Engineer: The target is a cupin type-2 domain-containing protein: MTYRKVNYEEVDQVSSAMHFLSDPLETEQVGVTIARCDPGWNSKPHDHTDNDHEEVYVLIEGAATVVIDDEPVEMTTGDALWIPPESSRQIRNGDDESAFVLVSAPSIGDENGDDGEWLLSGFAG

The starting binder is a nanobody: DVQLVESGGGLVQAGGSLRLSCAASGFTFSLYRMYWGRQAPGKGREWVSMITRSGSRTAYAKSVKGRFTISRDNAKNTLYLQMNNLKPEDTALYYCARRILDDPYLFYWGQGTQVTVSS

This is the structural model for those sequences.
Amino acid sequence: MTYRKVNYEEVDQVSSAMHFLSDPLETEQVGVTIARCDPGWNSKPHDHTDNDHEEVYVLIEGAATVVIDDEPVEMTTGDALWIPPESSRQIRNGDDESAFVLVSAPSIGDENGDDGEWLLSGFAG
Amino acid sequence: DVQLVESGGGLVQAGGSLRLSCAASGFTFSLYRMYWGRQAPGKGREWVSMITRSGSRTAYAKSVKGRFTISRDNAKNTLYLQMNNLKPEDTALYYCARRILDDPYLFYWGQGTQVTVSS
């Protein structure tokens, strides 16, 4: 039996906030992300219809608004928000720093080798 | 900046072998799973293989399973693809990739290295 540990500060920051932990932890069934959101930061709106996984956003520091299908949901520290795959979601941070833990499941099944499932991947570099 | 630079491609006869390399820089290579993909002329990008950060798990597309072997050397920041028993349908631009987001899949890609398999 083994375990894996990583500090999110060791992991590349994406979109000026997001630290994706699934690869360092080698998780198979869950995705985990730490988001540290600077004052005034907004995530890009998106959904997960293509991969059909659910997410939970847990606010662990500060306050923020999460916009779900154009509906603002006010979040305070300790709030958890379940988001179904088809809903659009966006974090809209306020005047102070905030932090979220984002959890998703099931994991994207890239280890299964299904060619059709992979064709929608984007390119950033 | 993330950089992925592939090498080792070339022209090879059917049944032959090639070993591709991918030199990675601009990120902590040993923290990320890595991928090989390919794109044949006039076709979309196709997933080929994946390896976890430690190499504890690997996965392959059905069309290459048993013929291709992915490996990595974290001390050298290098990803490898050993391709054996090559077929004309393996002709493609091969590139290594690192995942950015789990969902939707976004990747950093290299420029690619051409593999051409003649009959």

How does it sit?

Analyst: Every structure and outcome here is computed, and none is confirmed by experiment. Numbering runs sequentially along each chain, without an antibody scheme.

The nanobody covers an acidic surface made mostly of loops. Its Arg33 forms salt bridges with target Asp23 and Asp110, Arg57 with target Glu28, Arg98 with target Asp12, and Arg99 with target Asp23. In CDR2, Thr52, Ser54 and Ser56 hydrogen-bond to target Glu26, while several binder aromatics gather around target Trp118.

Engineer: What does arginine in place of Tyr105, in CDR3, do?

Analyst: That candidate ranks lower than the start. Tyrosine lies against target Ile108 and Trp118, whereas with arginine the binder cannot be placed reliably. A charged group may suit this hydrophobic spot poorly, despite the acids nearby.

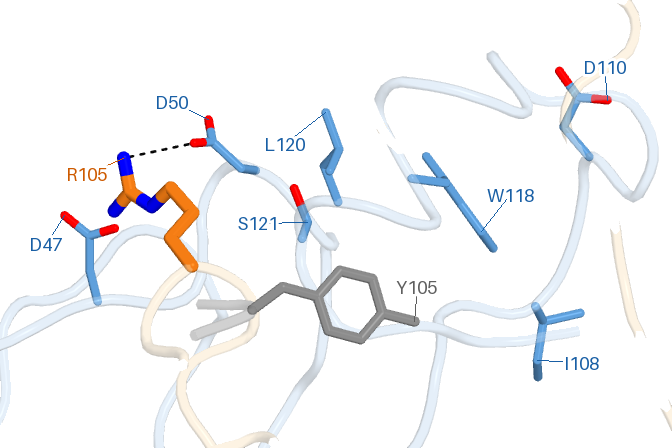
Arginine (orange) in place of binder Tyr105 (gray), with target residues in blue, including Ile108, Asp110 and Trp118. Each close-up shows one of several predicted models, with close polar atoms joined by dashes; the description keeps to bonds found in a majority of the models.

Engineer: And leucine in place of Tyr105?

Analyst: It ranks higher and becomes the incumbent, the design to build on and beat. Leucine trades the tyrosine's contacts for target Gly109. Binder Arg99 gains a hydrogen bond to the backbone of target Ile108, and binder Trp109 meets target Leu120. The smaller side chain may let its neighbors settle closer.

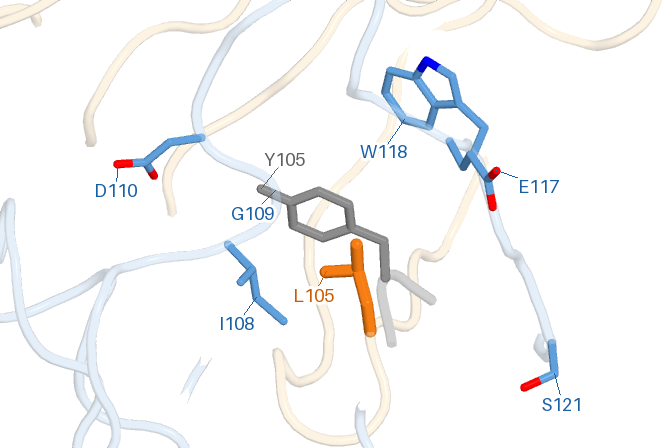
Leucine in place of binder Tyr105, with target Ile108, Gly109 and Trp118.

Engineer: What about serine in place of Arg53 in CDR2, with tyrosine in place of Arg99 and glutamate in place of Asp102 in CDR3?

Analyst: The calculation disfavors the combination. In the incumbent, Arg53 touches target Pro24 and Glu26, Arg99 pairs with target Asp23, and Asp102 rests on target Phe20 and Ile108. No dependable pose emerges for the candidate. Losing the salt bridge could matter, but no mutation is isolated.

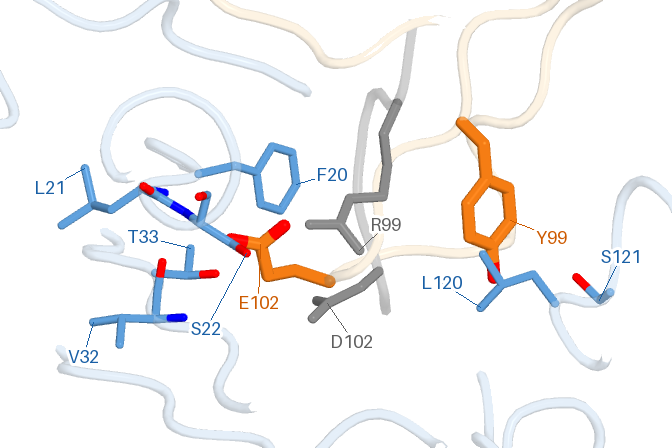
Glutamate in place of binder Asp102 and tyrosine in place of Arg99, with target Phe20, Leu21 and Ser22.

Engineer: Take phenylalanine in place of Tyr32 and asparagine in place of Arg33 in CDR1, plus arginine in place of Ala59 in CDR2.

Analyst: Together they are expected to hurt badly. Tyr32 hydrogen-bonds to the backbone of target Asp12, Arg33 pairs with target Asp23 and Asp110, and Ala59 touches target Glu111. The candidate's placement is too uncertain to describe. Removing CDR1's hydroxyl and charge is a plausible cause, as is crowding at position 59.

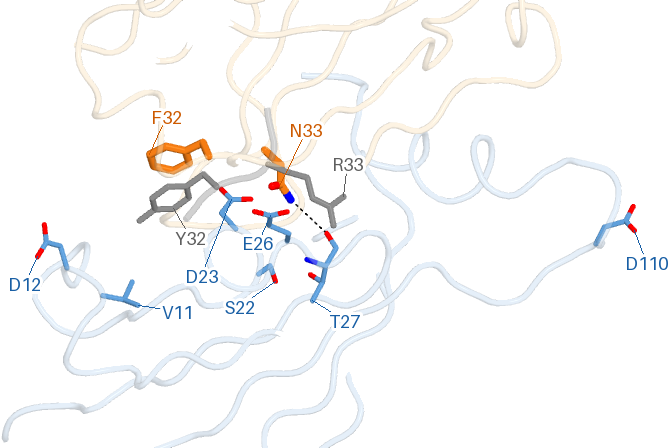
Asparagine in place of binder Arg33 and phenylalanine in place of Tyr32, with target Asp12, Asp23 and Asp110.

Engineer: How about serine in place of Arg53, glutamate in place of Asp102 and, also in CDR3, valine in place of Phe107?

Analyst: This set is favored, and all three mutations carry forward. Ser53 gives up the arginine's hold on target Pro24 and hydrogen-bonds to target Glu26 and the Asp23 backbone. Glu102 leaves target Phe20 and bonds to target Ser107 and the Ile108 backbone. Where Phe107 only grazes the target, Val107 makes a backbone-to-backbone hydrogen bond with target Gly122.

The credit belongs to the set. Since two of these mutations also appear in the candidate with Tyr99, suspicion there falls on that tyrosine.

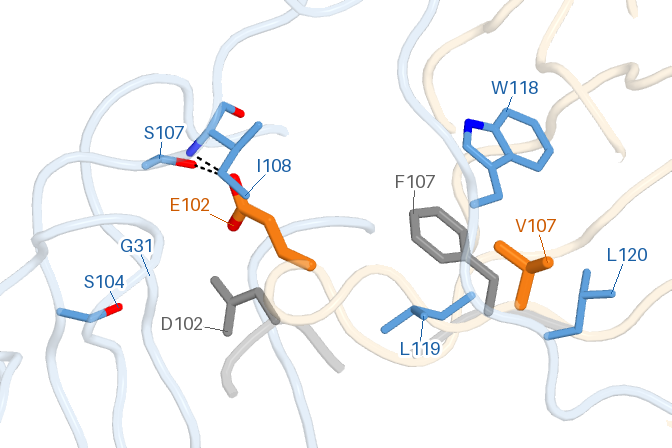
Glutamate in place of binder Asp102 and valine in place of Phe107, with target Ser107, Ile108 and Trp118.

Engineer: On this background, what does tyrosine in place of Leu105 do?

Analyst: Predicted affinity is lower, so leucine stays. Leucine now touches target Trp118, and tyrosine touches both that and target Leu119. However, binder Met50 loses its packing with target Asp110, as does binder Asp103 with target Asn51. The larger ring may disturb the fit elsewhere.

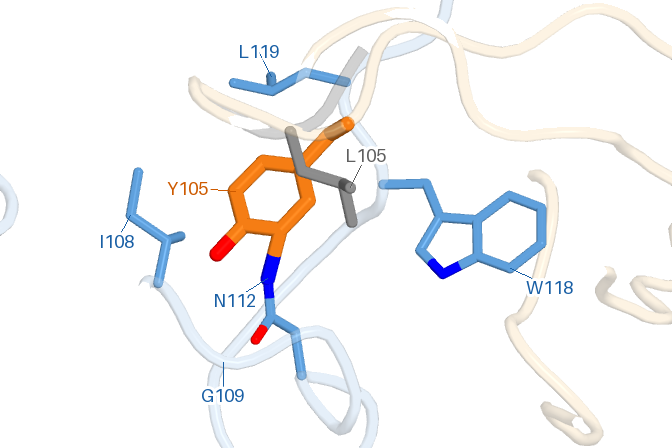
Tyrosine in place of binder Leu105, with target Trp118 and Leu119.

Engineer: And histidine in place of Glu102?

Analyst: That is predicted to be harmful. Histidine still leans on target Ile108, but the hydrogen bonds to that residue's backbone and to target Ser107 disappear. A flexible carboxylate probably accepts them more readily than a ring does.

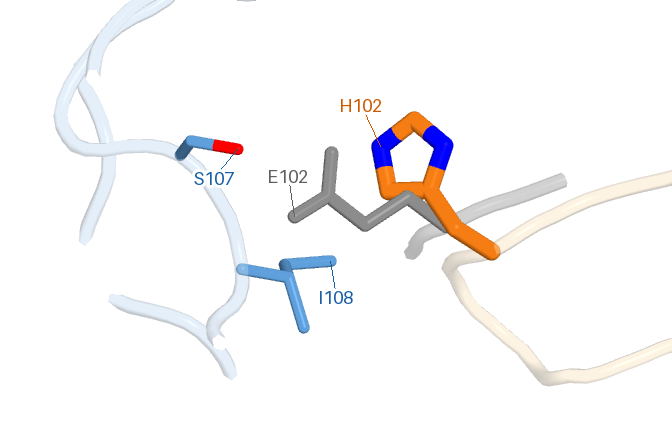
Histidine in place of binder Glu102, with target Ser107 and Ile108.

Engineer: What happens with lysine in place of Gly55, in CDR2?

Analyst: The candidate ranks far lower. Either residue only brushes target Glu26, so local contacts do not explain it. Farther away, binder Met50, Asp103 and Leu105 lose their packing with target Asp110, Asn51 and Trp118, respectively. Glycine may permit a loop shape that lysine strains.

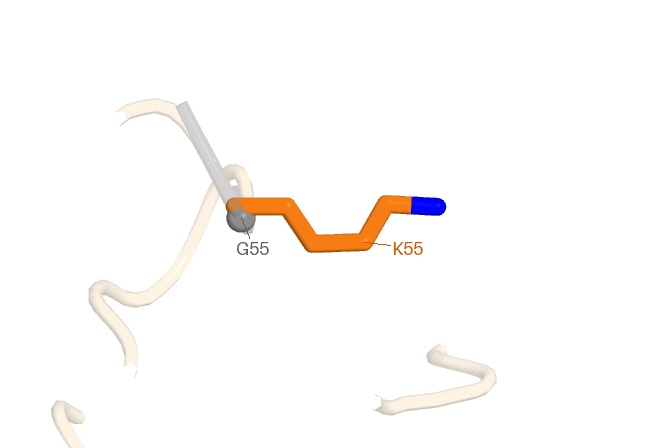
Lysine in place of binder Gly55, with no target residue near enough to draw.

Engineer: Consider methionine in place of Leu31 in CDR1, tyrosine in place of Leu105 and alanine in place of Val107.

Analyst: The trio is disfavored. Met31 keeps target Pro24 but loses target Glu10. Tyr105 leaves target Trp118 to hydrogen-bond with the target backbone at Asp50 and Asn51, while Ala107 retains the bond to target Gly122 and touches target Leu120. Binder Thr28 gains bonds to target Asp12, but binder Arg98 loses its salt bridge there. The gains apparently fail to cover the losses, and no single mutation can be blamed.

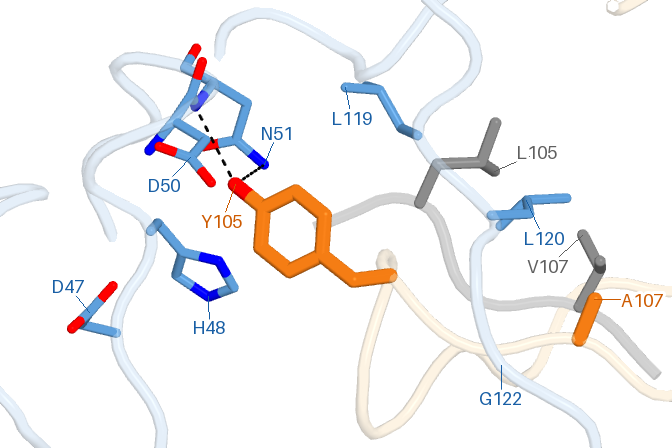
Tyrosine in place of binder Leu105 and alanine in place of Val107, with the old binder overlaid on the new pose beside target Asp50, Asn51 and Gly122.

Engineer: What about histidine in place of Arg99?

Analyst: It is expected to hurt. Arginine pairs with target Asp23, whereas the shorter, mostly neutral histidine finds no lasting partner. The pose shifts, separating binder Arg33 from target Asp110 and binder Trp47 from target Trp118, although new contacts form at target Leu119. Arg99 seems to help set the binder's orientation.

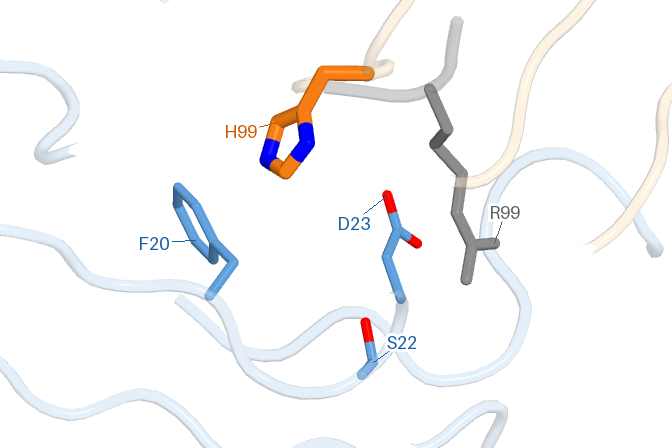
Histidine in place of binder Arg99, with target Phe20, Ser22 and Asp23.

Engineer: And lysine in place of Tyr32, histidine in place of Arg99 and aspartate in place of Glu102 together?

Analyst: Predicted affinity is far lower. The original residues engage the target's Asp12 backbone, Asp23, and Ser107 and Ile108, respectively, and their replacements yield no trustworthy pose. His99 is disfavored alone, and the other mutations may add to the damage.

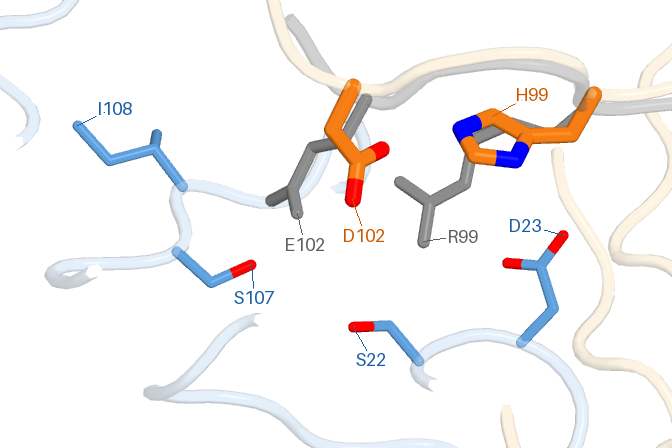
Aspartate in place of binder Glu102 and histidine in place of Arg99, with target Asp23, Ser107 and Ile108.

Engineer: How does leucine in place of Arg57, in CDR2, fare?

Analyst: The calculation strongly disfavors it. Arginine forms salt bridges with target Glu28 and Asp110, while leucine makes no consistent contact. This acidic patch appears to call for reach and positive charge, and leucine offers neither.

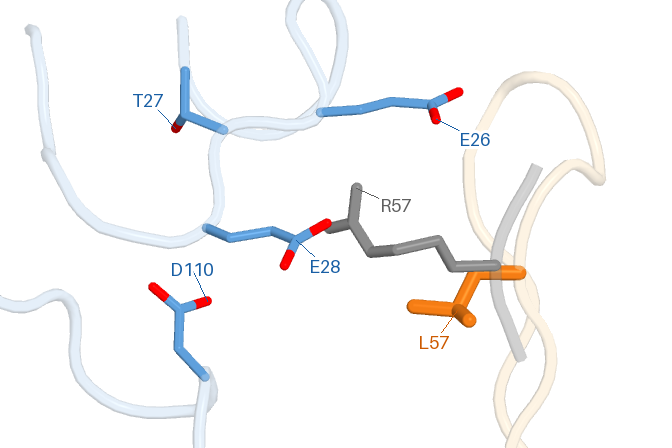
Leucine in place of binder Arg57, with target Glu26, Glu28 and Asp110.

Engineer: What about glycine in place of Leu101, in CDR3?

Analyst: It is predicted to be helpful and joins the incumbent. Leucine rests on target Phe20, which glycine scarcely reaches. Binder Glu102 takes up that contact and bonds to the backbone of target Ser22, releasing its bonds to target Ser107 and Ile108. Binder Asp103 loses its bond to target His48, and framework Tyr95 meets target Leu120. Less bulk and more flexibility may let CDR3 rearrange to advantage.

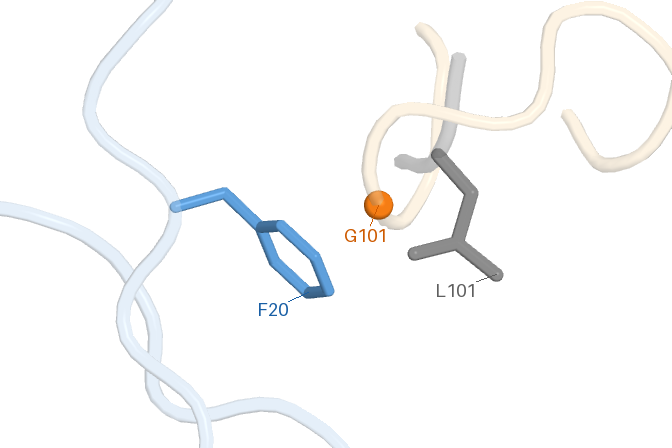
Glycine in place of binder Leu101, with target Phe20.

Engineer: And histidine in place of Leu105?

Analyst: The mutation is predicted to be harmless, ranking about level, so the incumbent stands. Leucine touches target Trp118 and Leu119, and histidine keeps only the latter. Given the arginine and tyrosine results, moderate size may matter more here than strict hydrophobicity.

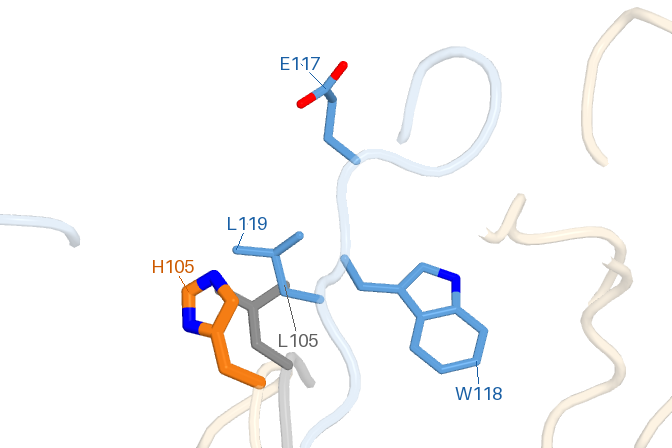
Histidine in place of binder Leu105, with target Glu117, Trp118 and Leu119.

Engineer: What does proline in place of Ser54, in CDR2, do?

Analyst: It ranks far lower. Serine hydrogen-bonds to target Arg4 and Glu26, holding the latter through its backbone too. Proline has neither a hydroxyl nor a backbone amide hydrogen and merely lies against target Glu26, which likely explains the drop. Binder Arg57 also loses its bond to that glutamate's backbone.

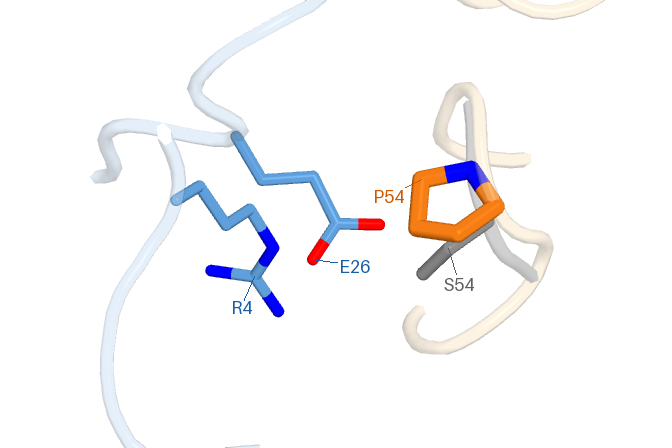
Proline in place of binder Ser54, with target Arg4 and Glu26.

Engineer: Which design ranks highest overall?

Analyst: The incumbent carrying Ser53, Gly101, Glu102, Leu105 and Val107: DVQLVESGGGLVQAGGSLRLSCAASGFTFSLYRMYWGRQAPGKGREWVSMITSSGSRTAYAKSVKGRFTISRDNAKNTLYLQMNNLKPEDTALYYCARRIGEDPLLVYWGQGTQVTVSS

It ranks far above the start, and its interface is predicted with moderate confidence.

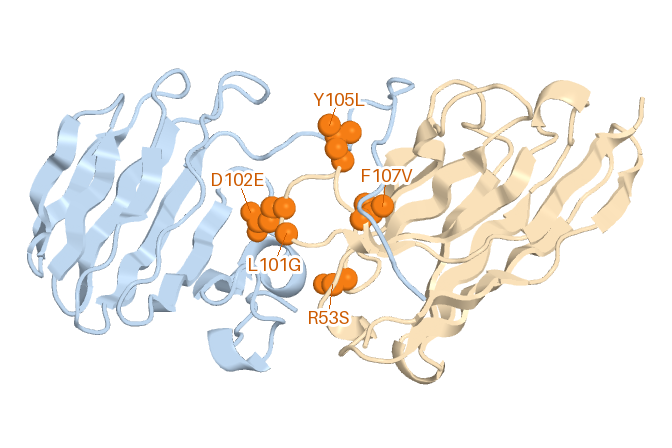
The whole final complex, with the target pale blue, the binder pale orange and side chains that differ from the start as orange spheres.

Engineer: So what does this target want from a binder?

Analyst: The predictions favor arginines facing its acids: binder Arg57 at target Glu28 and Glu111, and binder Arg99 at target Asp23. Binder Arg33 and Arg98 form similar bridges, though neither is varied alone. Target Glu26 is best served by small hydrogen-bond donors at binder positions 52, 53, 54 and 56, with glycine at 55.

Around target Trp118, Leu119 and Leu120, the favored arrangement combines binder aromatics with a medium-sized residue at 105 and valine at 107. Binder Gly101 and Glu102 suit the region of target Phe20 and Ser22.

The predictions argue against neutralizing binder positions 57 or 99, and against proline at 54, lysine at 55, histidine at 102, and arginine or tyrosine at 105.